# Editing a minibinder against a nuclear transport factor 2 family protein

Our target is a nuclear transport factor 2 family protein from Bacteroidota, and the sequence may cover just one domain of it.

Target sequence: MNKILFLLLSISFVSQLQAQTSDAEMINTTLDDWHKAAAEADFNAYFNLMTNDAVFIGTDAAEVWNKSEFMTFSKPYFEQGKAWNFTSIDRNLYIDPSGSLAWFDELLNTWMQLCRGSGVLKKENGEWKIAHYVLSLTIPNDEIQPVIELKKEKDSIFSSSLLKH

Our binder is a 73-residue miniprotein that starts out like this: MMLGLIGPQTKREYARAAADFFERMREISSEGPVSESLLRAARYYLALYEGFEDDPAAAEAVRVIREFLRQNE

The predicted pose of the binder on its target:
């Protein structure tokens, strides 16, 4: 057996396993650092972990924001040291076989109780960055009817605004 | 304006936050087009606060949002 060929094949296999494990660790670090940046009111760290074309979707139906709009909204809260402190307590990652795209879901402890975060990351220049994040409240199935009564008037107002220009 | 991020607020505090946000967006938007999502949000908050204009914070939000829409629609 050619010992040099075997060694080169073994190094290639180990390098591929290291890259796959490294990607999962990098994605978790990006998401954890992103939440930490909000908790520390670090505006630049928070937005540097997002892609230039990132979209943030808040809990309110009206809240679909590009990065510039989200920066404009959040800046006074970061400057006052009053950003948010959400803690991930469960997370699932999914990395596309290309190694350049990933998606995730997580549960968050928040002042609104349990929320779900979900979204997409892209790998750009060796760095994983958030391209899409959706924040939603979670509602127990047997509490849905009271929630409908609480929100239906504002939902009607919002949906009516979608039909008009 | 509430993203679900900034903690519990009174209705008056939300109205002030909305006014502040749309004033800052109006100043920035003179440099280019705004997103359709932002225009839809403005129309929604306008409709929401027009029901409470006897509150000074809501009245101010209505005034600011109308000017934002006038500039960007």
């Amino acid at each position: 057996m050619n010992k040099i060929l075997f060694l080169l094949l073994s190094i290639s296999f180990v390098s591929q396993l290291q890259a796959q494990t490294s990607d999962a660790e990098m994605i978790n670090t990006t998401l954890d650092d992103w939440h930490k940046a909000a908790a520390e009111a670090d505006f630049n760290a928070y937005f540097n972990l997002m892609t230039n074309d990132a979209v943030f979707i808040g809990t309110d139906a009206a809240e679909v924001w590009n990065k510039s709009e989200f920066m404009t909204f959040s800046k006074p809260y970061f400057e006052q040291g009053k950003a948010w402190n959400f803690t991930s307590i469960d997370r699932n990652l999914y990395i596309d076989p290309s190694g350049s795209l990933a998606w995730f879901d997580e549960l968050l402890n928040t002042w609104m109780q349990l929320c779900r975060g979900s979204g997409v990351l892209k790998k750009e220049n060796g760095e994983w960055k958030i391209a899409h994040y959706v924040l939603s409240l979670t509602i127990p199935n047997d509490e849905i009817q009271p929630v409908i009564e609480l929100k239906k008037e504002k939902d009607s107002i919002f949906s009516s605004s979608l039909l008009k220009h | 304006m509430m993203l679900g991020l900034i903690g519990p607020q009174t209705k008056r505090e939300y109205a002030r936050a909305a006014a502040d946000f749309f004033e800052r967006m109006r100043e920035i938007s003179s440099e280019g087009p705004v997103s359709e999502s932002l225009l839809r949000a403005a129309r929604y908050y306008l409709a929401l606060y027009e029901g409470f204009e006897d509150d000074p914070a809501a009245a101010e939000a209505v005034r600011v949002i109308r000017e934002f829409l006038r500039q960007n629609e």

Let's walk across the site. The target has an aromatic patch made of Phe56, Trp65, Phe70, Phe73, Tyr77, Trp84, Phe86 and Trp111, bordered by Glu69 and Thr72. It also offers a loop from Gly58 to Glu63 and a helix carrying Lys154, Ile157, Phe158 and Leu162. The binder meets these surfaces with its N-terminal loop and its first two helices.

Every structure and outcome here is a prediction, with no measured affinity behind it. We compare each design with the best one so far, which we call the baseline.

## The binder's helices and the neighboring loop

We begin with Ala17Val in helix 1, where the alanine only grazes target Tyr77. Predicted binding is about the same, so the baseline stays. Valine brushes target Phe73 as well, and binder Met1 gains a backbone hydrogen bond to target Glu63, but these additions seem too marginal to matter.

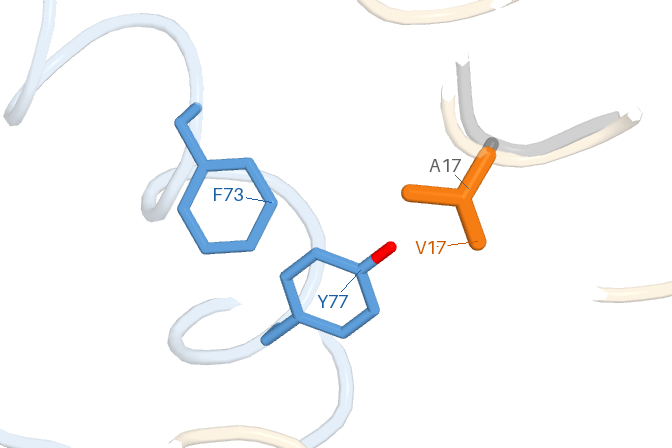
Ala17Val near target Phe73 and Tyr77, with the old side chain gray, the new one orange and target residues blue. Only one of the repeated predictions is pictured each time, with dashes for its possible hydrogen bonds; the discussion ignores those that don't recur across predictions.

Next comes Leu3Ala/Phe21Tyr/Arg24Ala. Leu3 rests on target Phe73 and makes a backbone hydrogen bond to Glu63. Phe21 lies against target Trp65, Thr72 and Phe73, while Arg24 touches target Thr72 and Pro76 and hydrogen-bonds to the Thr72 backbone. The design scores level with the baseline and is set aside. Ala3 keeps the backbone bond, Tyr21 hydrogen-bonds to Trp65, and Ala24 hardly reaches Thr72. Either the lost contacts are dispensable or the new bond offsets them.

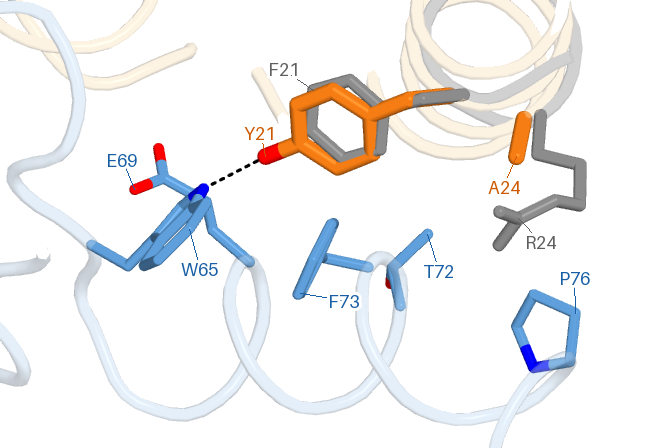
Phe21Tyr and Arg24Ala beside target Trp65, Thr72, Phe73 and Pro76.

In helix 2, Arg43Gln replaces an arginine that skims target Ser161 and His165. The calculation has no real preference, and we keep arginine. Glutamine skims only Ser161, so there is probably little at stake here in this pose.

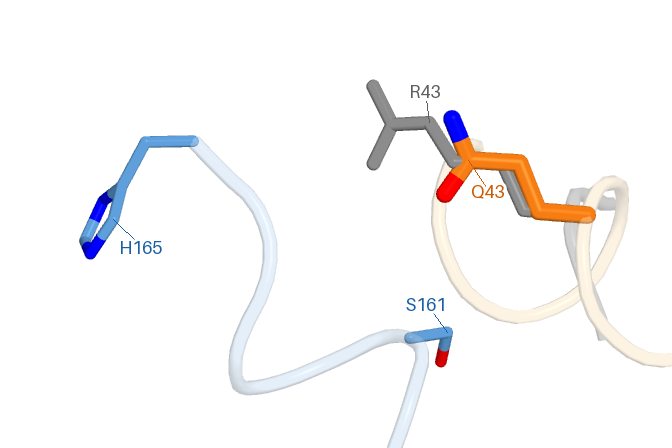
Arg43Gln near target Ser161 and His165.

Now consider Leu3Ala/Gly4Arg/Ile6Met in the loop. Leu3 contacts target Glu63 and Phe73, Gly4 makes a backbone hydrogen bond to target Trp111, and Ile6 nestles among target Phe73, Tyr77 and Trp84. This combination is predicted to diminish binding. Arg4 keeps its backbone bond, but Ala3 has no lasting contact, and Met6 trades Phe73 and Trp84 for target Lys82 and Ala83. A poorer fit to the aromatic patch is a plausible cause.

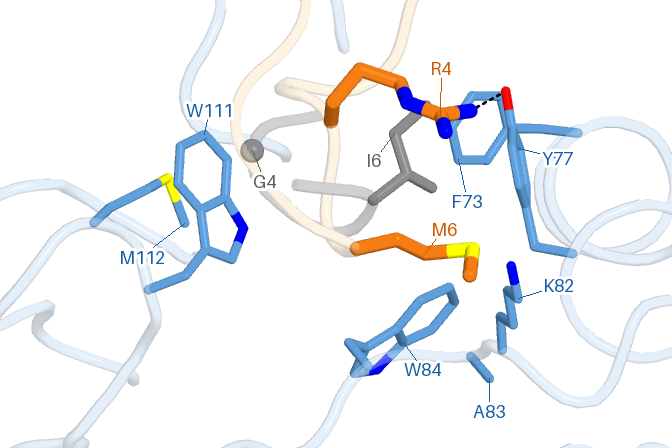
Gly4Arg and Ile6Met with target Phe73, Tyr77, Lys82, Trp84 and Trp111.

Leu3Met/Leu38Arg changes that same loop leucine, by target Glu63 and Phe73, and a helix 2 leucine that leans on target Glu69. The result is a predicted loss. Arg38 forms a salt bridge with Glu69, while Met3 loses the backbone bond and touches the target only lightly. Charged groups pay a price to shed water, so the bridge may not make up for a looser loop.

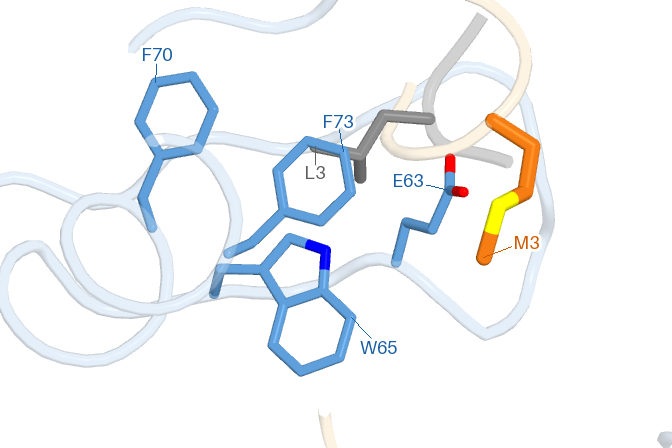
Leu3Met among target Glu63, Trp65, Phe70 and Phe73.

What about Phe21Tyr/Ala47Glu? Phe21 sits on target Trp65, Thr72 and Phe73, and Ala47, in helix 2, just reaches target Ile157. Predicted binding is essentially unchanged, and the baseline holds. The tyrosine hydroxyl bonds to Trp65, and the longer Glu47 lies against Ile157. Extra contacts need not add up to a better prediction.

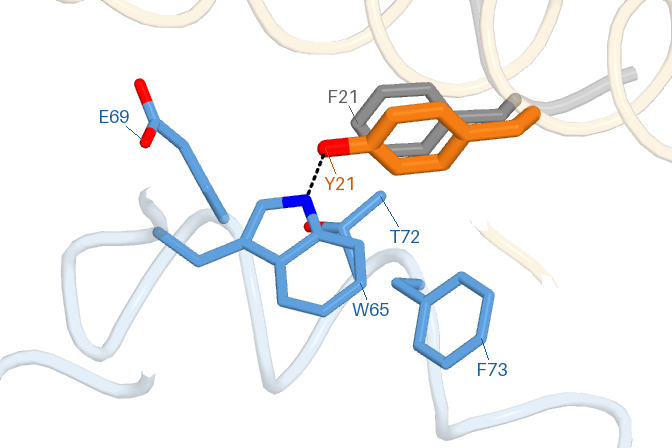
Phe21Tyr facing target Trp65, Glu69, Thr72 and Phe73.

Arg24Ile/Tyr44Lys edits both helices. Arg24 contacts target Thr72 and Pro76, and Tyr44 lies across target Ala62, Ile157 and Phe158. The pair is disfavored by the calculation. Ile24 still touches Thr72 but cannot supply the side-chain hydrogen bond. Lys44 gains a salt bridge to target Asp60 and gives up Ile157. A broad ring may suit this nonpolar surface better than a slender charged chain, though either edit could be responsible.

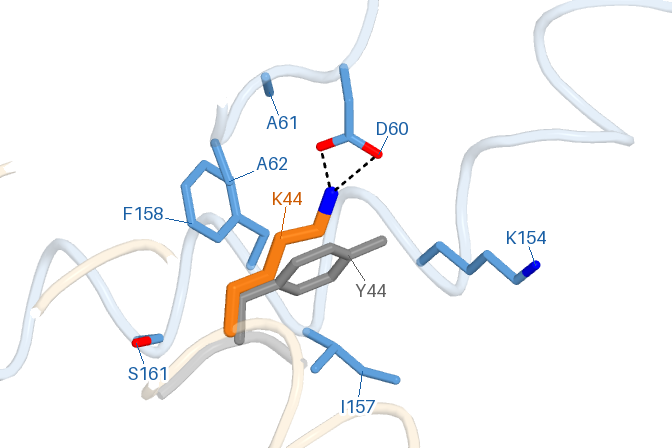
Tyr44Lys with target Asp60, Ala62, Ile157 and Phe158.

## The aromatic patch and its surroundings

Our baseline is still the starting design, and we try Met1Trp/Leu5Tyr. Met1 touches target Trp65 and Phe73, while Leu5 occupies a pocket of target Phe56, Phe70, Trp84 and Phe86. This design scores far below the baseline. The loop rearranges, with Trp1 taking the pocket and Tyr5 moving out to target Lys82, and binder Pro8 leaves target Trp111. The bulkier pair seems incompatible with the loop's original seating, however extensively the tryptophan packs.

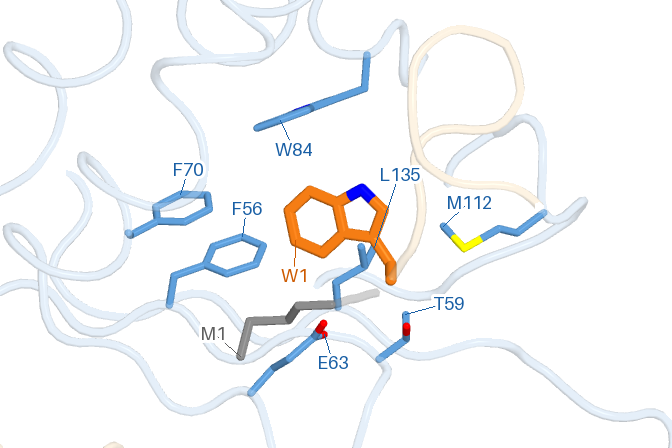
Met1Trp, with the old binder laid onto the new pose, among target Phe56, Phe70, Trp84, Met112 and Leu135.

Ala58Met takes us to the binder's helix 3, where the alanine has no persistent target contact. We see neither a predicted gain nor a loss, and the edit is dropped. Methionine also stays clear of the target, which likely explains the tie, although binder Arg43 picks up a hydrogen bond to target His165.

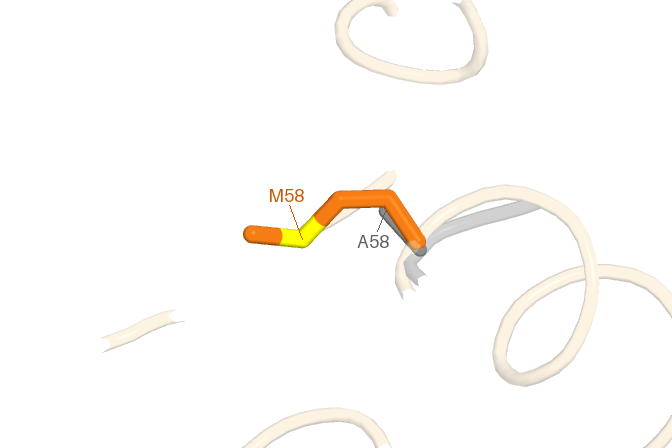
Ala58Met, with no target residue close enough to be drawn.

Then we have Ile6Thr/Phe21Gln. Ile6 meets target Phe73, Tyr77 and Trp84, and Phe21 meets target Trp65, Thr72 and Phe73. Together the edits are predicted to diminish binding. Thr6 retains only Tyr77, and Gln21 only Phe73. Smaller, more polar side chains probably cover these rings less well.

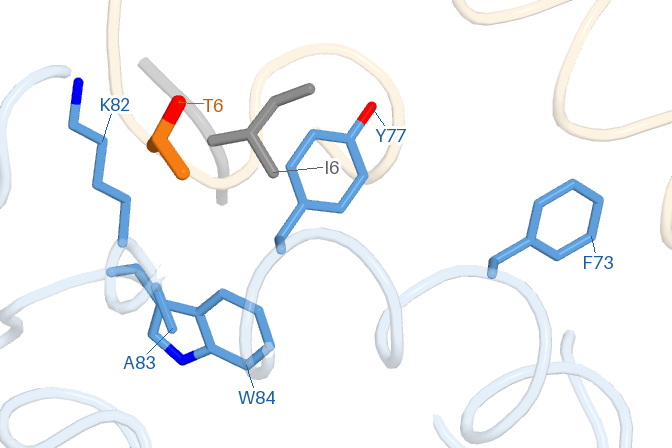
Ile6Thr beside target Phe73, Tyr77 and Trp84.

In Arg24Leu/Arg40Met/Tyr45Ser, we replace the arginine at target Thr72 and Pro76, a helix 2 arginine on target Leu162, and a helix 2 tyrosine on target Ala62. The design scores below the baseline. Met40 spreads over target Ser161, Leu162 and His165, but Leu24 scarcely meets Thr72 and Ser45 loses touch with the target. Removing the tyrosine ring is one plausible cost, though the edits are not tested separately.

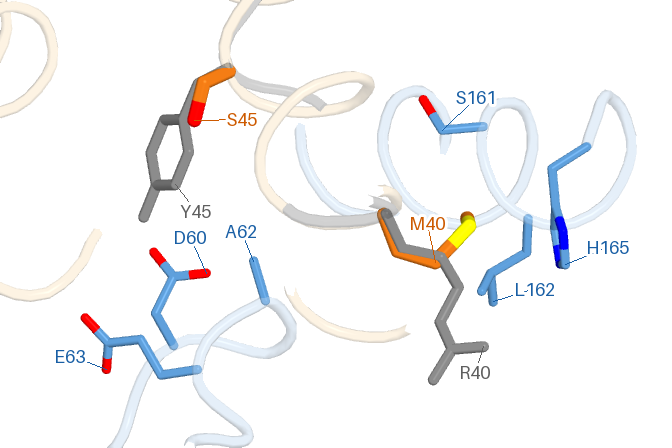
Arg40Met and Tyr45Ser with target Ala62, Ser161, Leu162 and His165.

## Around target Glu63 and Trp65

Take Leu3Ala/Leu38Val/Ala47Glu. Leu3 contacts target Glu63 and Phe73, Leu38 rests on target Glu69, and Ala47 grazes target Ile157. Here we get a predicted gain, and all three edits enter the baseline. Ala3 only brushes target Glu63 and Trp111, Val38 touches target Trp65 as well as Glu69, and Glu47 lies on Ile157 while forming a salt bridge with target Lys164. The helix 2 contacts may be what helps. Only the valine is a substitution we haven't seen, but it is not tested alone, so the credit belongs to the combination.

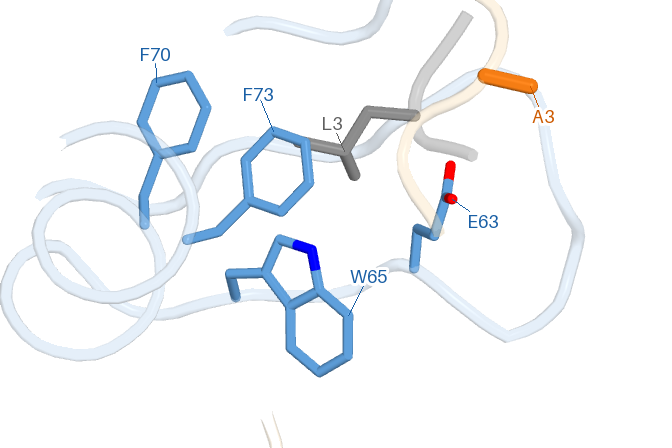
Leu3Ala near target Glu63, Trp65, Phe70 and Phe73.

Met2Gly removes a loop side chain. In this baseline, Met2 presses against target Phe56, Glu63, Trp65, Phe70 and Phe73 and makes a backbone hydrogen bond to Glu63. The edit is predicted to boost binding, and we carry it forward. Gly2 keeps only the backbone bond, but look at its neighbor. Binder Ala3 now hydrogen-bonds backbone to backbone with target Thr59, bonds to Glu63 and settles on Trp65. Glycine's small size and flexibility probably let the main chain fit the target more closely.

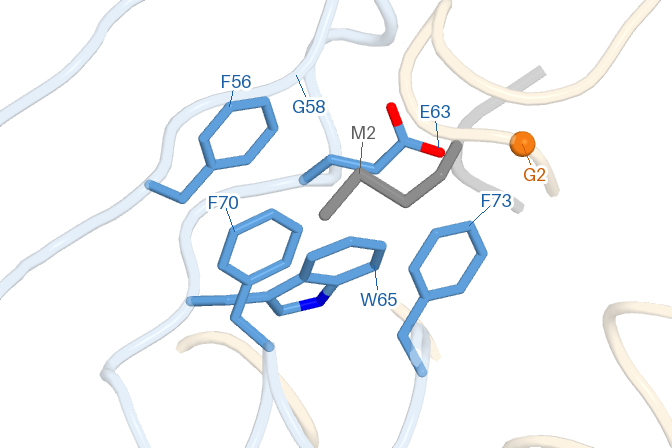
Met2Gly among target Phe56, Glu63, Trp65, Phe70 and Phe73.

Next is Met1Phe/Arg24Ala. Met1 lies on target Trp65 and Phe73, while Arg24 touches target Pro76 and bonds to the Thr72 backbone. This design is favored by the calculation and becomes the baseline. Phe1 rests on Phe73 and adds a backbone hydrogen bond to target Asp60, while Ala24 is nearly out of contact. Binder Leu5 gains target Phe73 but loses a backbone bond to target Trp111, and binder Tyr45 bonds to target Glu63. Better seating of the loop may outweigh the lost contacts, though we cannot separate the two edits.

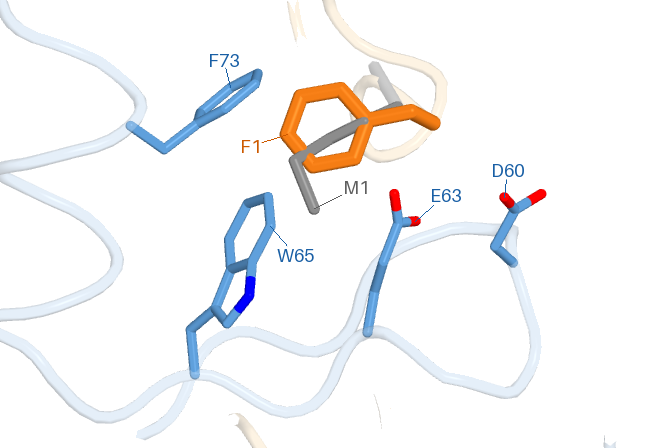
Met1Phe with target Asp60, Glu63, Trp65 and Phe73.

## Helix 1 against target Phe73

We revisit Ala17Val on this baseline, where the alanine still grazes target Tyr77. This time it brings a predicted loss, so alanine stays. Valine again brushes target Phe73 and Tyr77, but binder Leu5, Phe21 and Tyr45 lose their contacts with target Phe73, Thr72 and Glu63, respectively. The branched side chain may disturb this arrangement in a way that the starting design can absorb.

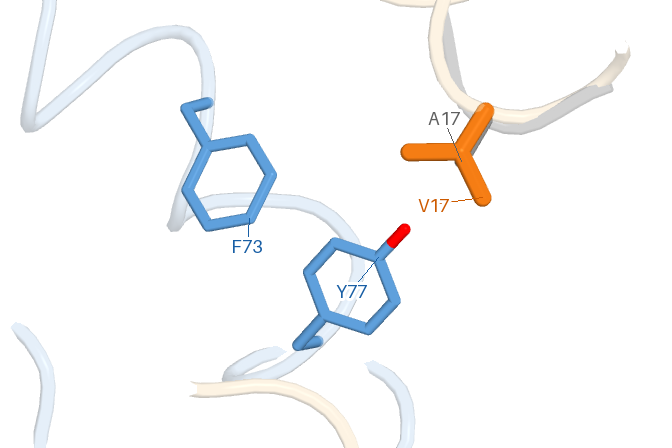
Ala17Val beside target Phe73 and Tyr77.

Now take Phe21Tyr alone, adding a hydroxyl to the ring that sits on target Trp65, Thr72 and Phe73. The predicted loss is large, and we keep phenylalanine. Tyr21 hydrogen-bonds to Trp65 as before, but binder Phe1 and Ala3 lose their backbone bonds to target Asp60, Thr59 and Glu63. Accommodating the hydroxyl may conflict with the reseated loop, which would explain why the earlier combinations tolerate it.

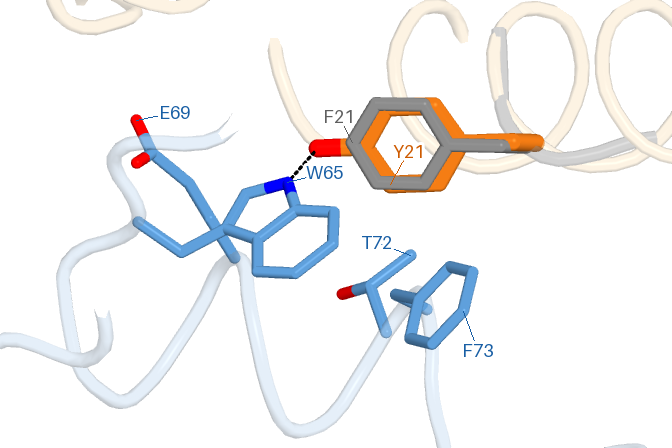
Phe21Tyr near target Trp65, Glu69, Thr72 and Phe73.

## The whole interface

The best design overall carries Met1Phe/Met2Gly/Leu3Ala/Arg24Ala/Leu38Val/Ala47Glu. It scores far above the start, and its interface is predicted with confidence.

Final sequence: FGAGLIGPQTKREYARAAADFFEAMREISSEGPVSESVLRAARYYLELYEGFEDDPAAAEAVRVIREFLRQNE

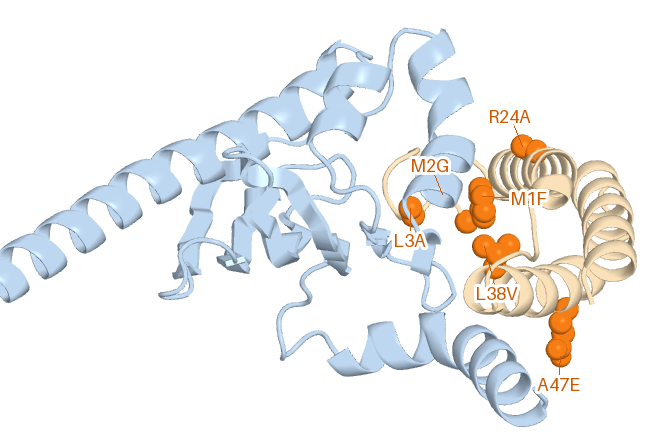
The final complex, with the target pale blue, the binder pale orange and the side chains that differ from the start as orange spheres.

So what does this target want? The predictions favor a binder loop whose backbone can hydrogen-bond to target Thr59, Asp60, Glu63 and Trp111, here with Phe1 followed by the small Gly2, Ala3 and Gly4. They favor aliphatic Leu5 and Ile6 in the aromatic patch, backed by a plain phenylalanine ring at binder position 21 and a small Ala17. Arginine at position 24 appears dispensable.

Along helix 2, the favored design has compact Val38 by target Glu69, the Tyr44 ring across target Ala62, Ile157 and Phe158, and Tyr45 hydrogen-bonding to target Asp60 and Glu63. Binder Glu47 lies on target Ile157, though its salt bridge does not persist in the final model.

The predictions disfavor designs that put tryptophan and tyrosine together at positions 1 and 5, make positions 6 and 21 polar, or give up a ring at 44 or 45, and a new salt bridge does not reliably compensate for lost fit. Once the loop is closely seated, they also argue against valine at 17 and tyrosine at 21.